Student: The target is a UPF0280 family protein from a candidate division WOR-3 bacterium, possibly just one domain of it, and the binder is a nanobody.

Target sequence: MKNALFLPRSYRSYCDNKRFVSFTVKNKESDLFILAKRDLTSQAQWILSELRNVIESYIQMDLEFLTSLRPIPVLENAPEIIKEMAESSAKMNVGPMASVAGAISENVARYLCHFSDEVIVENGGDDFIINKKPVTIALYAGDSPFSMKIGIELMPNPDGISVCTSSGTVGHSLSFGNADAVTIIAKSGSLADAAATAICNMIKSKEDIQNALEFTQKIPEILGIVIIFGEEIGAMGEIIRFKHLAIQ

Starting nanobody: QVQLVESGGGLVQPGGSLRLSCAASGSISRFNDYGWYRQAPGKQRELVAHIESESSPNYADSVKGRFTISRDNAKNTVYLQMNSLKPEDTAVYYCNEFFIDEDYFVGNPAYIFSSWGQGTQVTVSS

This is the structural model for those sequences.
């Protein structure tokens, strides 16, 4: 299961939240920070509980879904979130749980979208964004000099977009690489999360950044990538627009 | 590759001024976004000013009104004018650039990389 060391919520304030109401919902390991046009705590808590119940019930039926570090098949009649996780993880050649945080953030956001035309759901650094105006997502990268100094400005995505980050140096993670952050932008939360893990695993030294970018170029579903390794940064994708964050 | 060389640091009394320069050389880039960072002893490197090709300059609150970032595209040089210097401005100042590597552009996406200078010392003391 993907775990991260949670930092104070202050790094999330670099999203423009003046037009948003913010709230948090928790269910066991899931700790979501949510921005919407109104307080949707009850709705968010309900959908998060439902999604987690579905995932936990499938794991009880097939423990390999939880424990595998490699793609596994799932039942033809499996719940939709289970199929999404299995498909995305198979495309990235990782285990299905590598996609869980992104899958949850997307599915929560899409449910809440019925009640708010803009929604941002952050699940431990795995974000799903439905926005009508530009937003900037801060990049956390541990002790890197870029950490919390730059963000990615996202233009409006009313149909939703995912920004998922994996780290080899920060938090409790299934990643085996050494990058401080690998951030993936894609339409699918499951794919973005699985890709962040897979590509983070590829990066043992700063010399691996170029190869990881070239690998990513072959995957058209990945719209953008940012890799932070110490003082080094590499990025690719027309969607990548860096902004320096406001300084204390 | 892009190389950045900072200059213009030195020892100055409180209330004094310095002008830092950051000269960029190497591959031509279509986007040159610059930041000035500083690192005091025992502290993490902090961003003090940045200038982006399509945005107004931005400043840390601690330097607003005293520091001005500017660029001269003909010289590929970025400046930091530092006025009304205080002892707490003592640090090594680093220039940082994000650039597009045209030599590696293949197909749709261009690759974006960053580069740092070696730093220039600013000391503000009586």
């Amino acid at each position: 299961m993907k775990n991260a060391l949670f930092l104070p919520r202050s790094y999330r304030s670099y999203c423009d939240n003046k037009r948003f109401v913010s709230f948090t919902v928790k269910n066991k390991e899931s700790d979501l920070f949510i921005l919407a046009k109104r307080d949707l705590t009850s709705q968010a808590q309900w959908i998060l509980s439902e999604l987690r119940n579905v995932i936990e019930s499938y794991i009880q039926m097939d423990l390999e879904f939880l424990t595998s570090l490699r793609p596994i098949p799932v039942l033809e009649n499996a719940p939709e979130i289970i199929k999404e996780m299995a498909e995305s993880s198979a495309k990235m050649n990782v285990g299905p749980m590598a996609s869980v945080a992104g899958a949850i953030s997307e599915n929560v956001a899409r449910y809440l979208c019925h009640f708010s035309d803009e929604v941002i759901v952050e699940n431990g650094g795995d974000d799903f964004i439905i926005n009508k105006k530009p937003v900037t997502i801060a990049l956390y990268a541990g002790d890197s000099p870029f950490s919390m100094k730059i963000g990615i400005e996202l233009m409006p995505n009313p149909d939703g977009i995912s920004v998922c980050t994996s780290s080899g140096t920060v938090g409790h993670s299934l990643s085996f690489g050494n990058a401080d952050a690998v951030t993936i932008i894609a339409k699918s939360g499951s794919l973005a999360d699985a890709a962040a893990t897979a590509i983070c695993n590829m990066i043992k030294s700063k010399e691996d950044i170029q190869n990881a970018l070239e690998f990513t170029q072959k995957i058209p579903e990945i719209l953008g990538i940012v890799i932070i390794f110490g003082e080094e940064i590499g990025a690719m994708g027309e969607i990548i627009r860096f902004k320096h964050l406001a300084i204390q | 590759q892009v190389q950045l060389v900072e200059s213009g640091g030195g020892l100055v009394q409180p209330g004094g001024s310095l002008r830092l320069s950051c000269a960029a050389s190497g591959s031509i880039s279509r986007f040159n976004d610059y930041g000035w960072y500083r690192q005091a002893p025992g502290k993490q490197r902090e961003l003090v000013a940045h200038i982006e090709s399509e945005s107004s300059p931005n400043y840390a609150d601690s330097v607003k009104g005293r520091f001005t970032i500017s660029r001269d595209n003909a010289k590929n040089t970025v400046y930091l004018q530092m006025n009304s210097l205080k002892p707490e401005d003592t640090a090594v100042y680093y220039c940082n650039e994000f650039f597009i590597d045209e030599d590696y552009f293949v197909g749709n996406p261009a690759y974006i990389f960053s580069s740092w200078g070696q730093g220039t010392q600013v000391t503000v003391s009586s």

What is the site like?

Tutor: It combines a helix bearing Leu213 and Gln217, strands bearing Ile233, Phe242 and His244, and loops bearing Phe146 and Ile240. Numbering is sequential along each chain, with no antibody scheme. Every structure and binding outcome here is predicted rather than measured.

Student: Is F98G, in the binder's CDR3, harmful or helpful to the complex?

Tutor: Very harmful, by prediction. Phe98 rests against the target's Phe146, Ile150, Ile233 and His244, whereas the glycine design finds no reliable binding position. Removing the side chain probably leaves a cavity in this mostly hydrophobic patch.

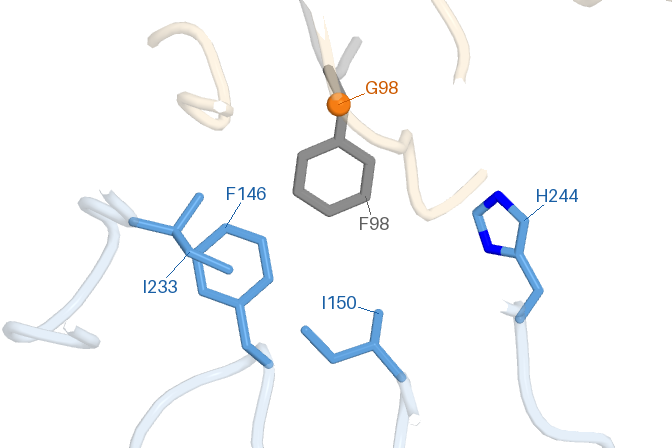
F98G beside target Phe146, Ile150, Ile233 and His244, with the old side chain gray, the new residue orange and the target blue. In every panel, a dashed line is a polar contact in that particular model; only those that persist from model to model count as bonds in the text.

Student: How do N96K, P109Y and I112R together affect the starting design's affinity?

Tutor: Predicted affinity falls sharply. In CDR3, Asn96 touches the target's Phe146, and Pro109 has no steady partner. Ile112 lies against target Ile240 and Phe242 and pairs its backbone with Ala235. The new design has no dependable placement. Charges may suit these nonpolar neighbours poorly, but no single replacement can be blamed.

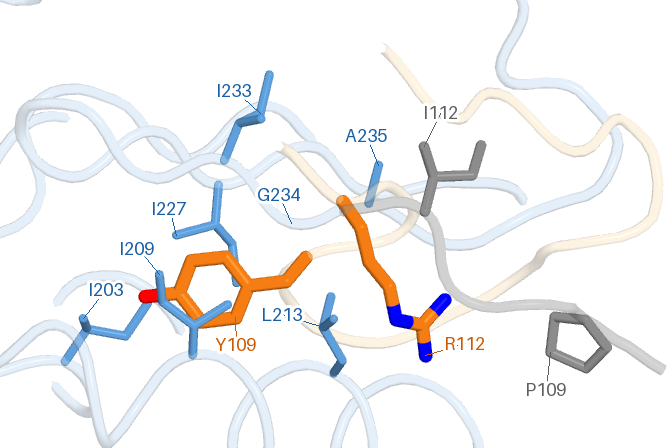
I112R and P109Y, overlaid on the earlier pose, near target Leu213, Ile233 and Ala235.

Student: How would you rate F98Y on the starting design?

Tutor: Most likely very harmful to predicted binding. Tyrosine adds only a hydroxyl, yet the model no longer settles on a complex. The space among target Phe146, Ile150 and Ile233 may be too tight or too oily for it.

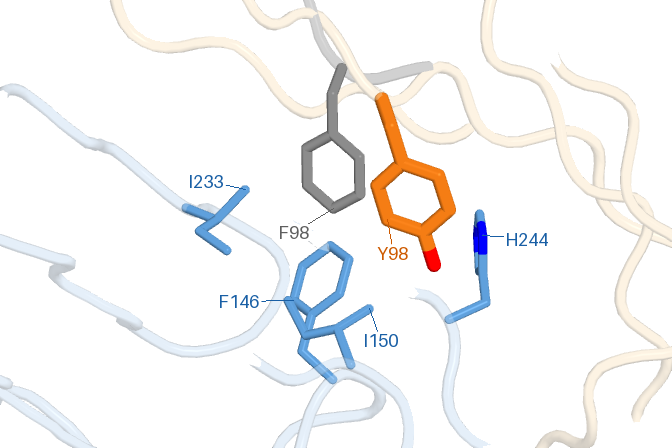
F98Y among target Phe146, Ile150, Ile233 and His244.

Student: Do N32Y, D33I and F98I together help or harm?

Tutor: They help in the prediction, giving the best design so far. In CDR1, Asn32 and Asp33 have no steady contacts. Tyr32 now leans on target Phe242 and hydrogen-bonds to the backbone of Ile240 and Phe242, while Ile33 meets Phe242 and His244. Ile98 keeps target Ile233 and gains Phe242, giving up Phe146, Ile150 and His244.

Elsewhere, binder His50 gains a hydrogen bond to His244, and binder Tyr104 stops resting on target Gln210. Covering Phe242 with hydrophobic side chains plausibly helps, though the credit belongs to the group.

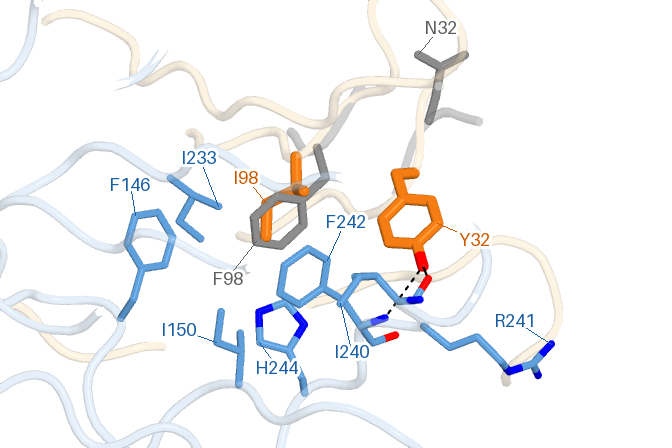
F98I and N32Y near target Ile233, Ile240, Phe242 and His244.

Student: Building on that design, what does E52D in CDR2 do to affinity?

Tutor: Predicted affinity increases, making this the best design so far. Glu52 forms a salt bridge with target Lys243 and a hydrogen bond to the His244 backbone. The shorter Asp52 trades these for a hydrogen bond and close contact with His244 itself.

Binder Ile33, Tyr37 and Leu47 gain contacts with target Ile150, Pro145 and Lys149, respectively, while a few others lapse, including Tyr32's bond to Phe242. The shorter reach may let the surfaces fit more comfortably.

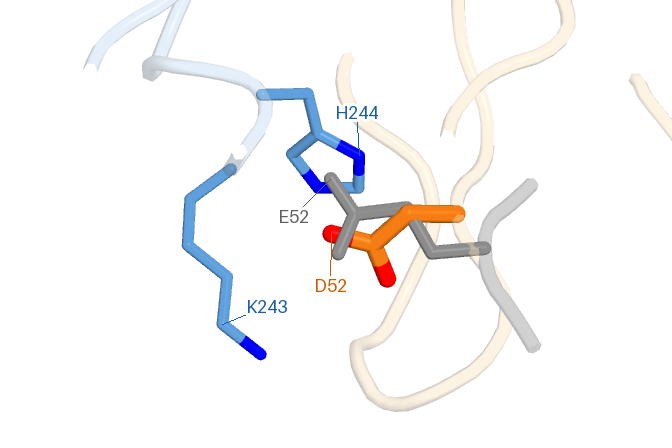
E52D beside target Lys243 and His244.

Student: With Asp52 kept, how do S55G, A110G and Y111E rate?

Tutor: Strongly harmful, the prediction suggests. Binder Ser55 only grazes target His244, and Ala110 grazes Met236. Tyr111 lies across target Leu213 and Met236 and hydrogen-bonds to Gln217. After the replacements, no convincing complex emerges. Glycines could loosen the loops, and glutamate could sit badly on a nonpolar surface, but these effects cannot be separated.

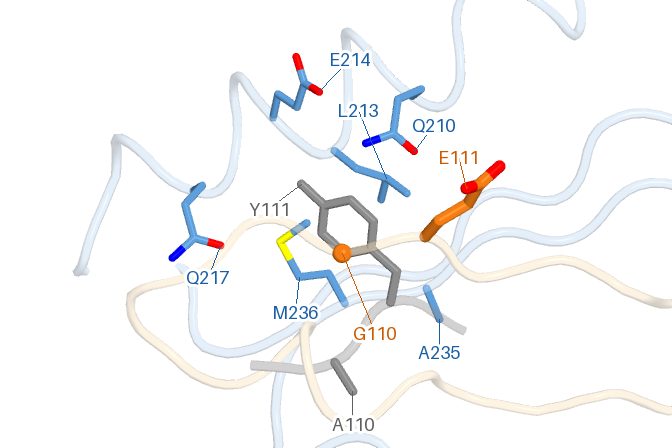
Y111E and A110G near target Leu213, Gln217 and Met236.

Student: Is P57T in CDR2 harmful or helpful?

Tutor: It is predicted to help, and becomes the best design so far. Proline and threonine both just brush target His244. Binder Ile33 loses target Ile150, Asn58 loses Ala246, and Glu54 loses a salt bridge to Lys243. The contacts do not explain this gain.

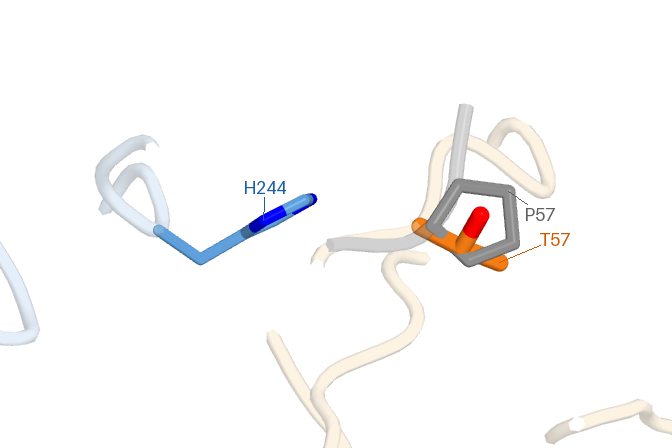
P57T beside target His244.

Student: With Thr57 kept, how does affinity respond to E54D, E102P and Y111Q?

Tutor: Predicted affinity drops a long way. Binder position 54 has no steady contact before or after, and position 102 goes from none to a faint touch on target Glu238. Gln111 merely skims target Leu213 and its neighbours, losing tyrosine's hold on Met236 and Gln217.

The binder also shifts. Its Arg45 and His50 gain contacts, but Tyr32 leaves target Ile240, Arg241 and Phe242. Proline might reshape CDR3, though this design isolates no cause.

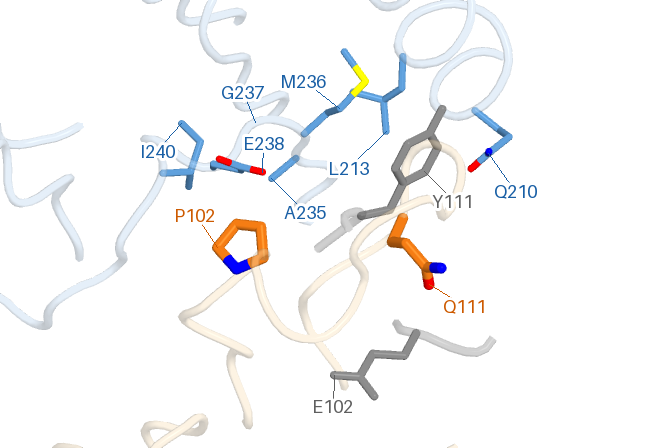
Y111Q and E102P near target Leu213, Met236 and Glu238.

Student: How would you rate E54D with Y104R and S114V?

Tutor: Most likely very damaging to modelled binding, which becomes too uncertain to place. Binder Glu54 has no steady partner, but Tyr104 hydrogen-bonds to target Gln210 and Glu214. Ser114 pairs backbones with target Ile233 and makes a further hydrogen bond to that backbone. Valine lacks serine's hydroxyl and arginine changes both shape and charge, so either could contribute.

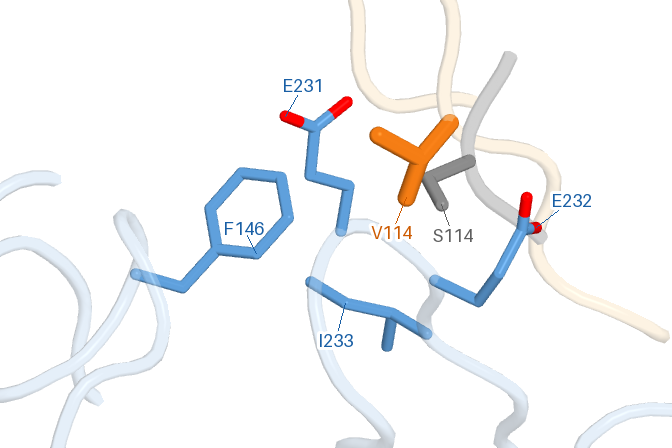
S114V near target Phe146, Glu231, Glu232 and Ile233.

Student: Does D52Y help or harm the best design so far?

Tutor: It does great harm in the prediction. Binder Asp52 fits against target His244 and hydrogen-bonds to it, while the tyrosine design has no trustworthy arrangement. Since aspartate also outperforms glutamate, a short side chain may matter here.

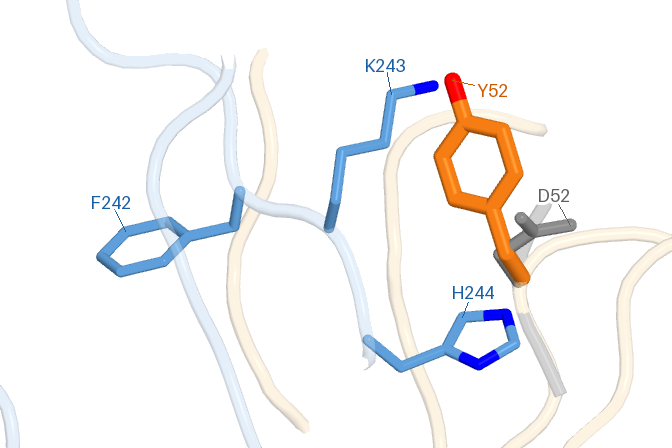
D52Y, overlaid on the earlier pose, beside target Phe242, Lys243 and His244.

Student: What does Y111Q alone do to affinity?

Tutor: It has no discernible effect on predicted affinity, so Tyr111 stays. Binder Gln111 still lies against target Leu213 and Met236, and hydrogen-bonds to Gln210 in place of Gln217. The ring seems dispensable, so the earlier loss with Y111Q probably involves E54D, E102P or the combination.

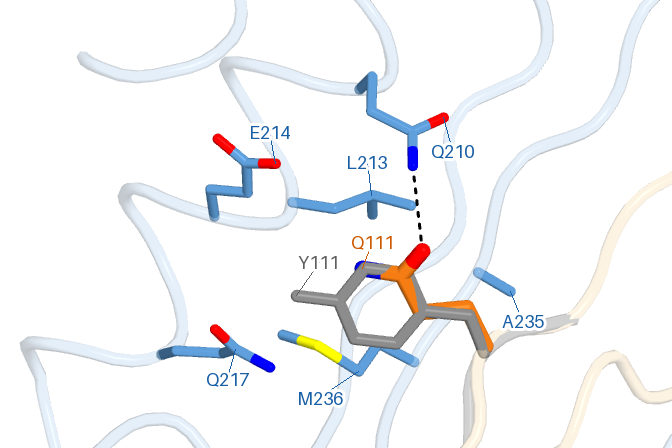
Y111Q near target Gln210, Leu213, Gln217 and Met236.

Student: How does S56I in CDR2 rate?

Tutor: Most likely neutral for predicted binding, and Ser56 stays. Both residues hydrogen-bond to target His244 through their own backbone, which may be why the side chain matters little.

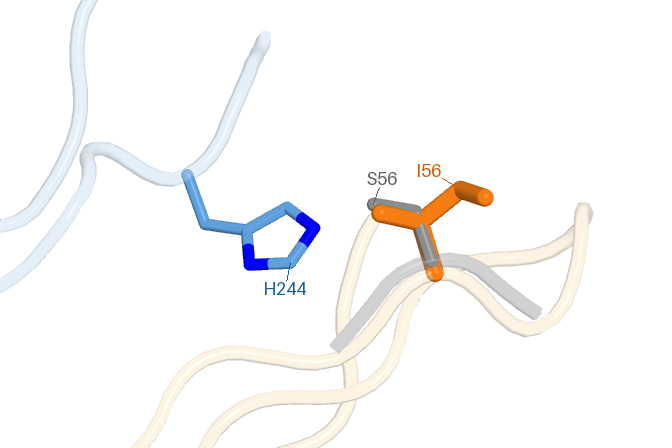
S56I beside target His244.

Student: Is D52W harmful or helpful?

Tutor: Severely harmful, as modelled. Binder Asp52's hydrogen bond to target His244 gives way to a complex with no settled geometry. Like tyrosine, tryptophan removes the charge and adds bulk, probably more than this spot can hold.

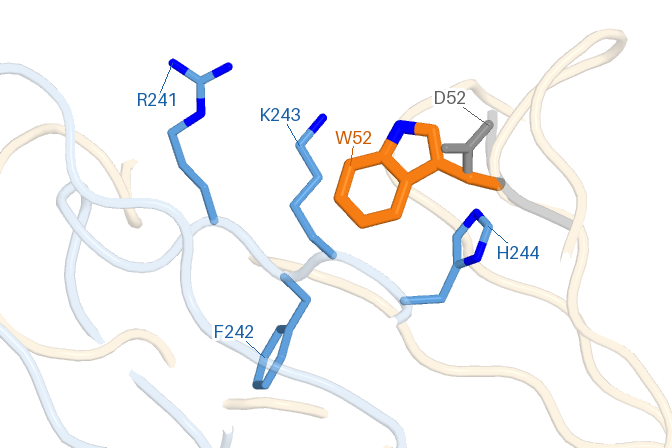
D52W, overlaid on the earlier pose, near target Phe242, Lys243 and His244.

Student: What is the effect of I112D on affinity?

Tutor: Predicted affinity decreases steeply. Binder Ile112 nestles against target Ala235, Ile240 and Phe242, its backbone bonded to Ala235. With aspartate, the model cannot dock the binder reliably. Burying a charge there is probably costly, which also fits the earlier design containing I112R.

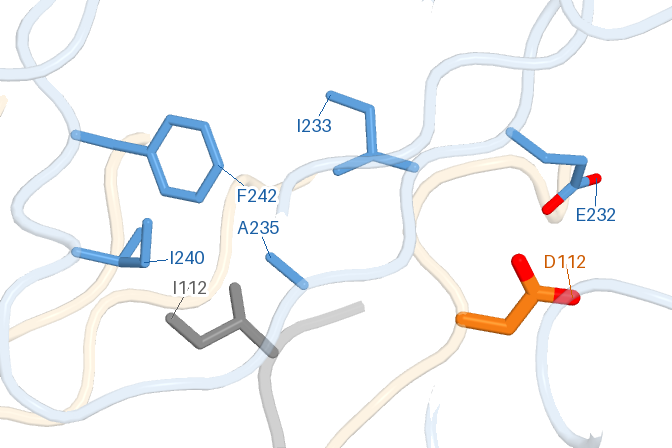
I112D, overlaid on the earlier pose, near target Ala235, Ile240 and Phe242.

Student: Which design is best overall?

Tutor: The one carrying N32Y, D33I, E52D, P57T and F98I. Its predicted binding is far better than the starting design's, with a confidently modelled interface.

Final sequence: QVQLVESGGGLVQPGGSLRLSCAASGSISRFYIYGWYRQAPGKQRELVAHIDSESSTNYADSVKGRFTISRDNAKNTVYLQMNSLKPEDTAVYYCNEIFIDEDYFVGNPAYIFSSWGQGTQVTVSS

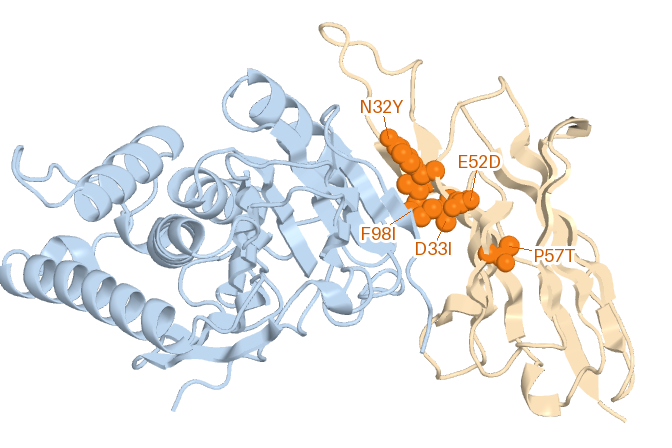
The final complex, with the target pale blue, the binder pale orange and side chains that differ from the start as orange spheres.

Student: What does this target want from a binder?

Tutor: The predictions favor hydrophobic cover for target Ile150, Ile233, Ile240 and Phe242. Binder Ile98 and Ile112 supply it, joined around Phe242 by Tyr32 and Ile33, though positions 32, 33 and 98 are only shown to improve together. Binder positions 112 and 114 pair backbones with target Ala235 and Ile233, and framework Trp116 meets target Phe146 and Glu231.

At target His244, they favor a short hydrogen-bonding partner, binder Asp52, with Thr57 preferred nearby for unclear reasons. Binder position 111 accepts tyrosine or glutamine against target Leu213 and Met236, and position 56 accepts serine or isoleucine. They argue against glycine or tyrosine at binder position 98, large rings at 52, and aspartate, or probably any charge, at 112.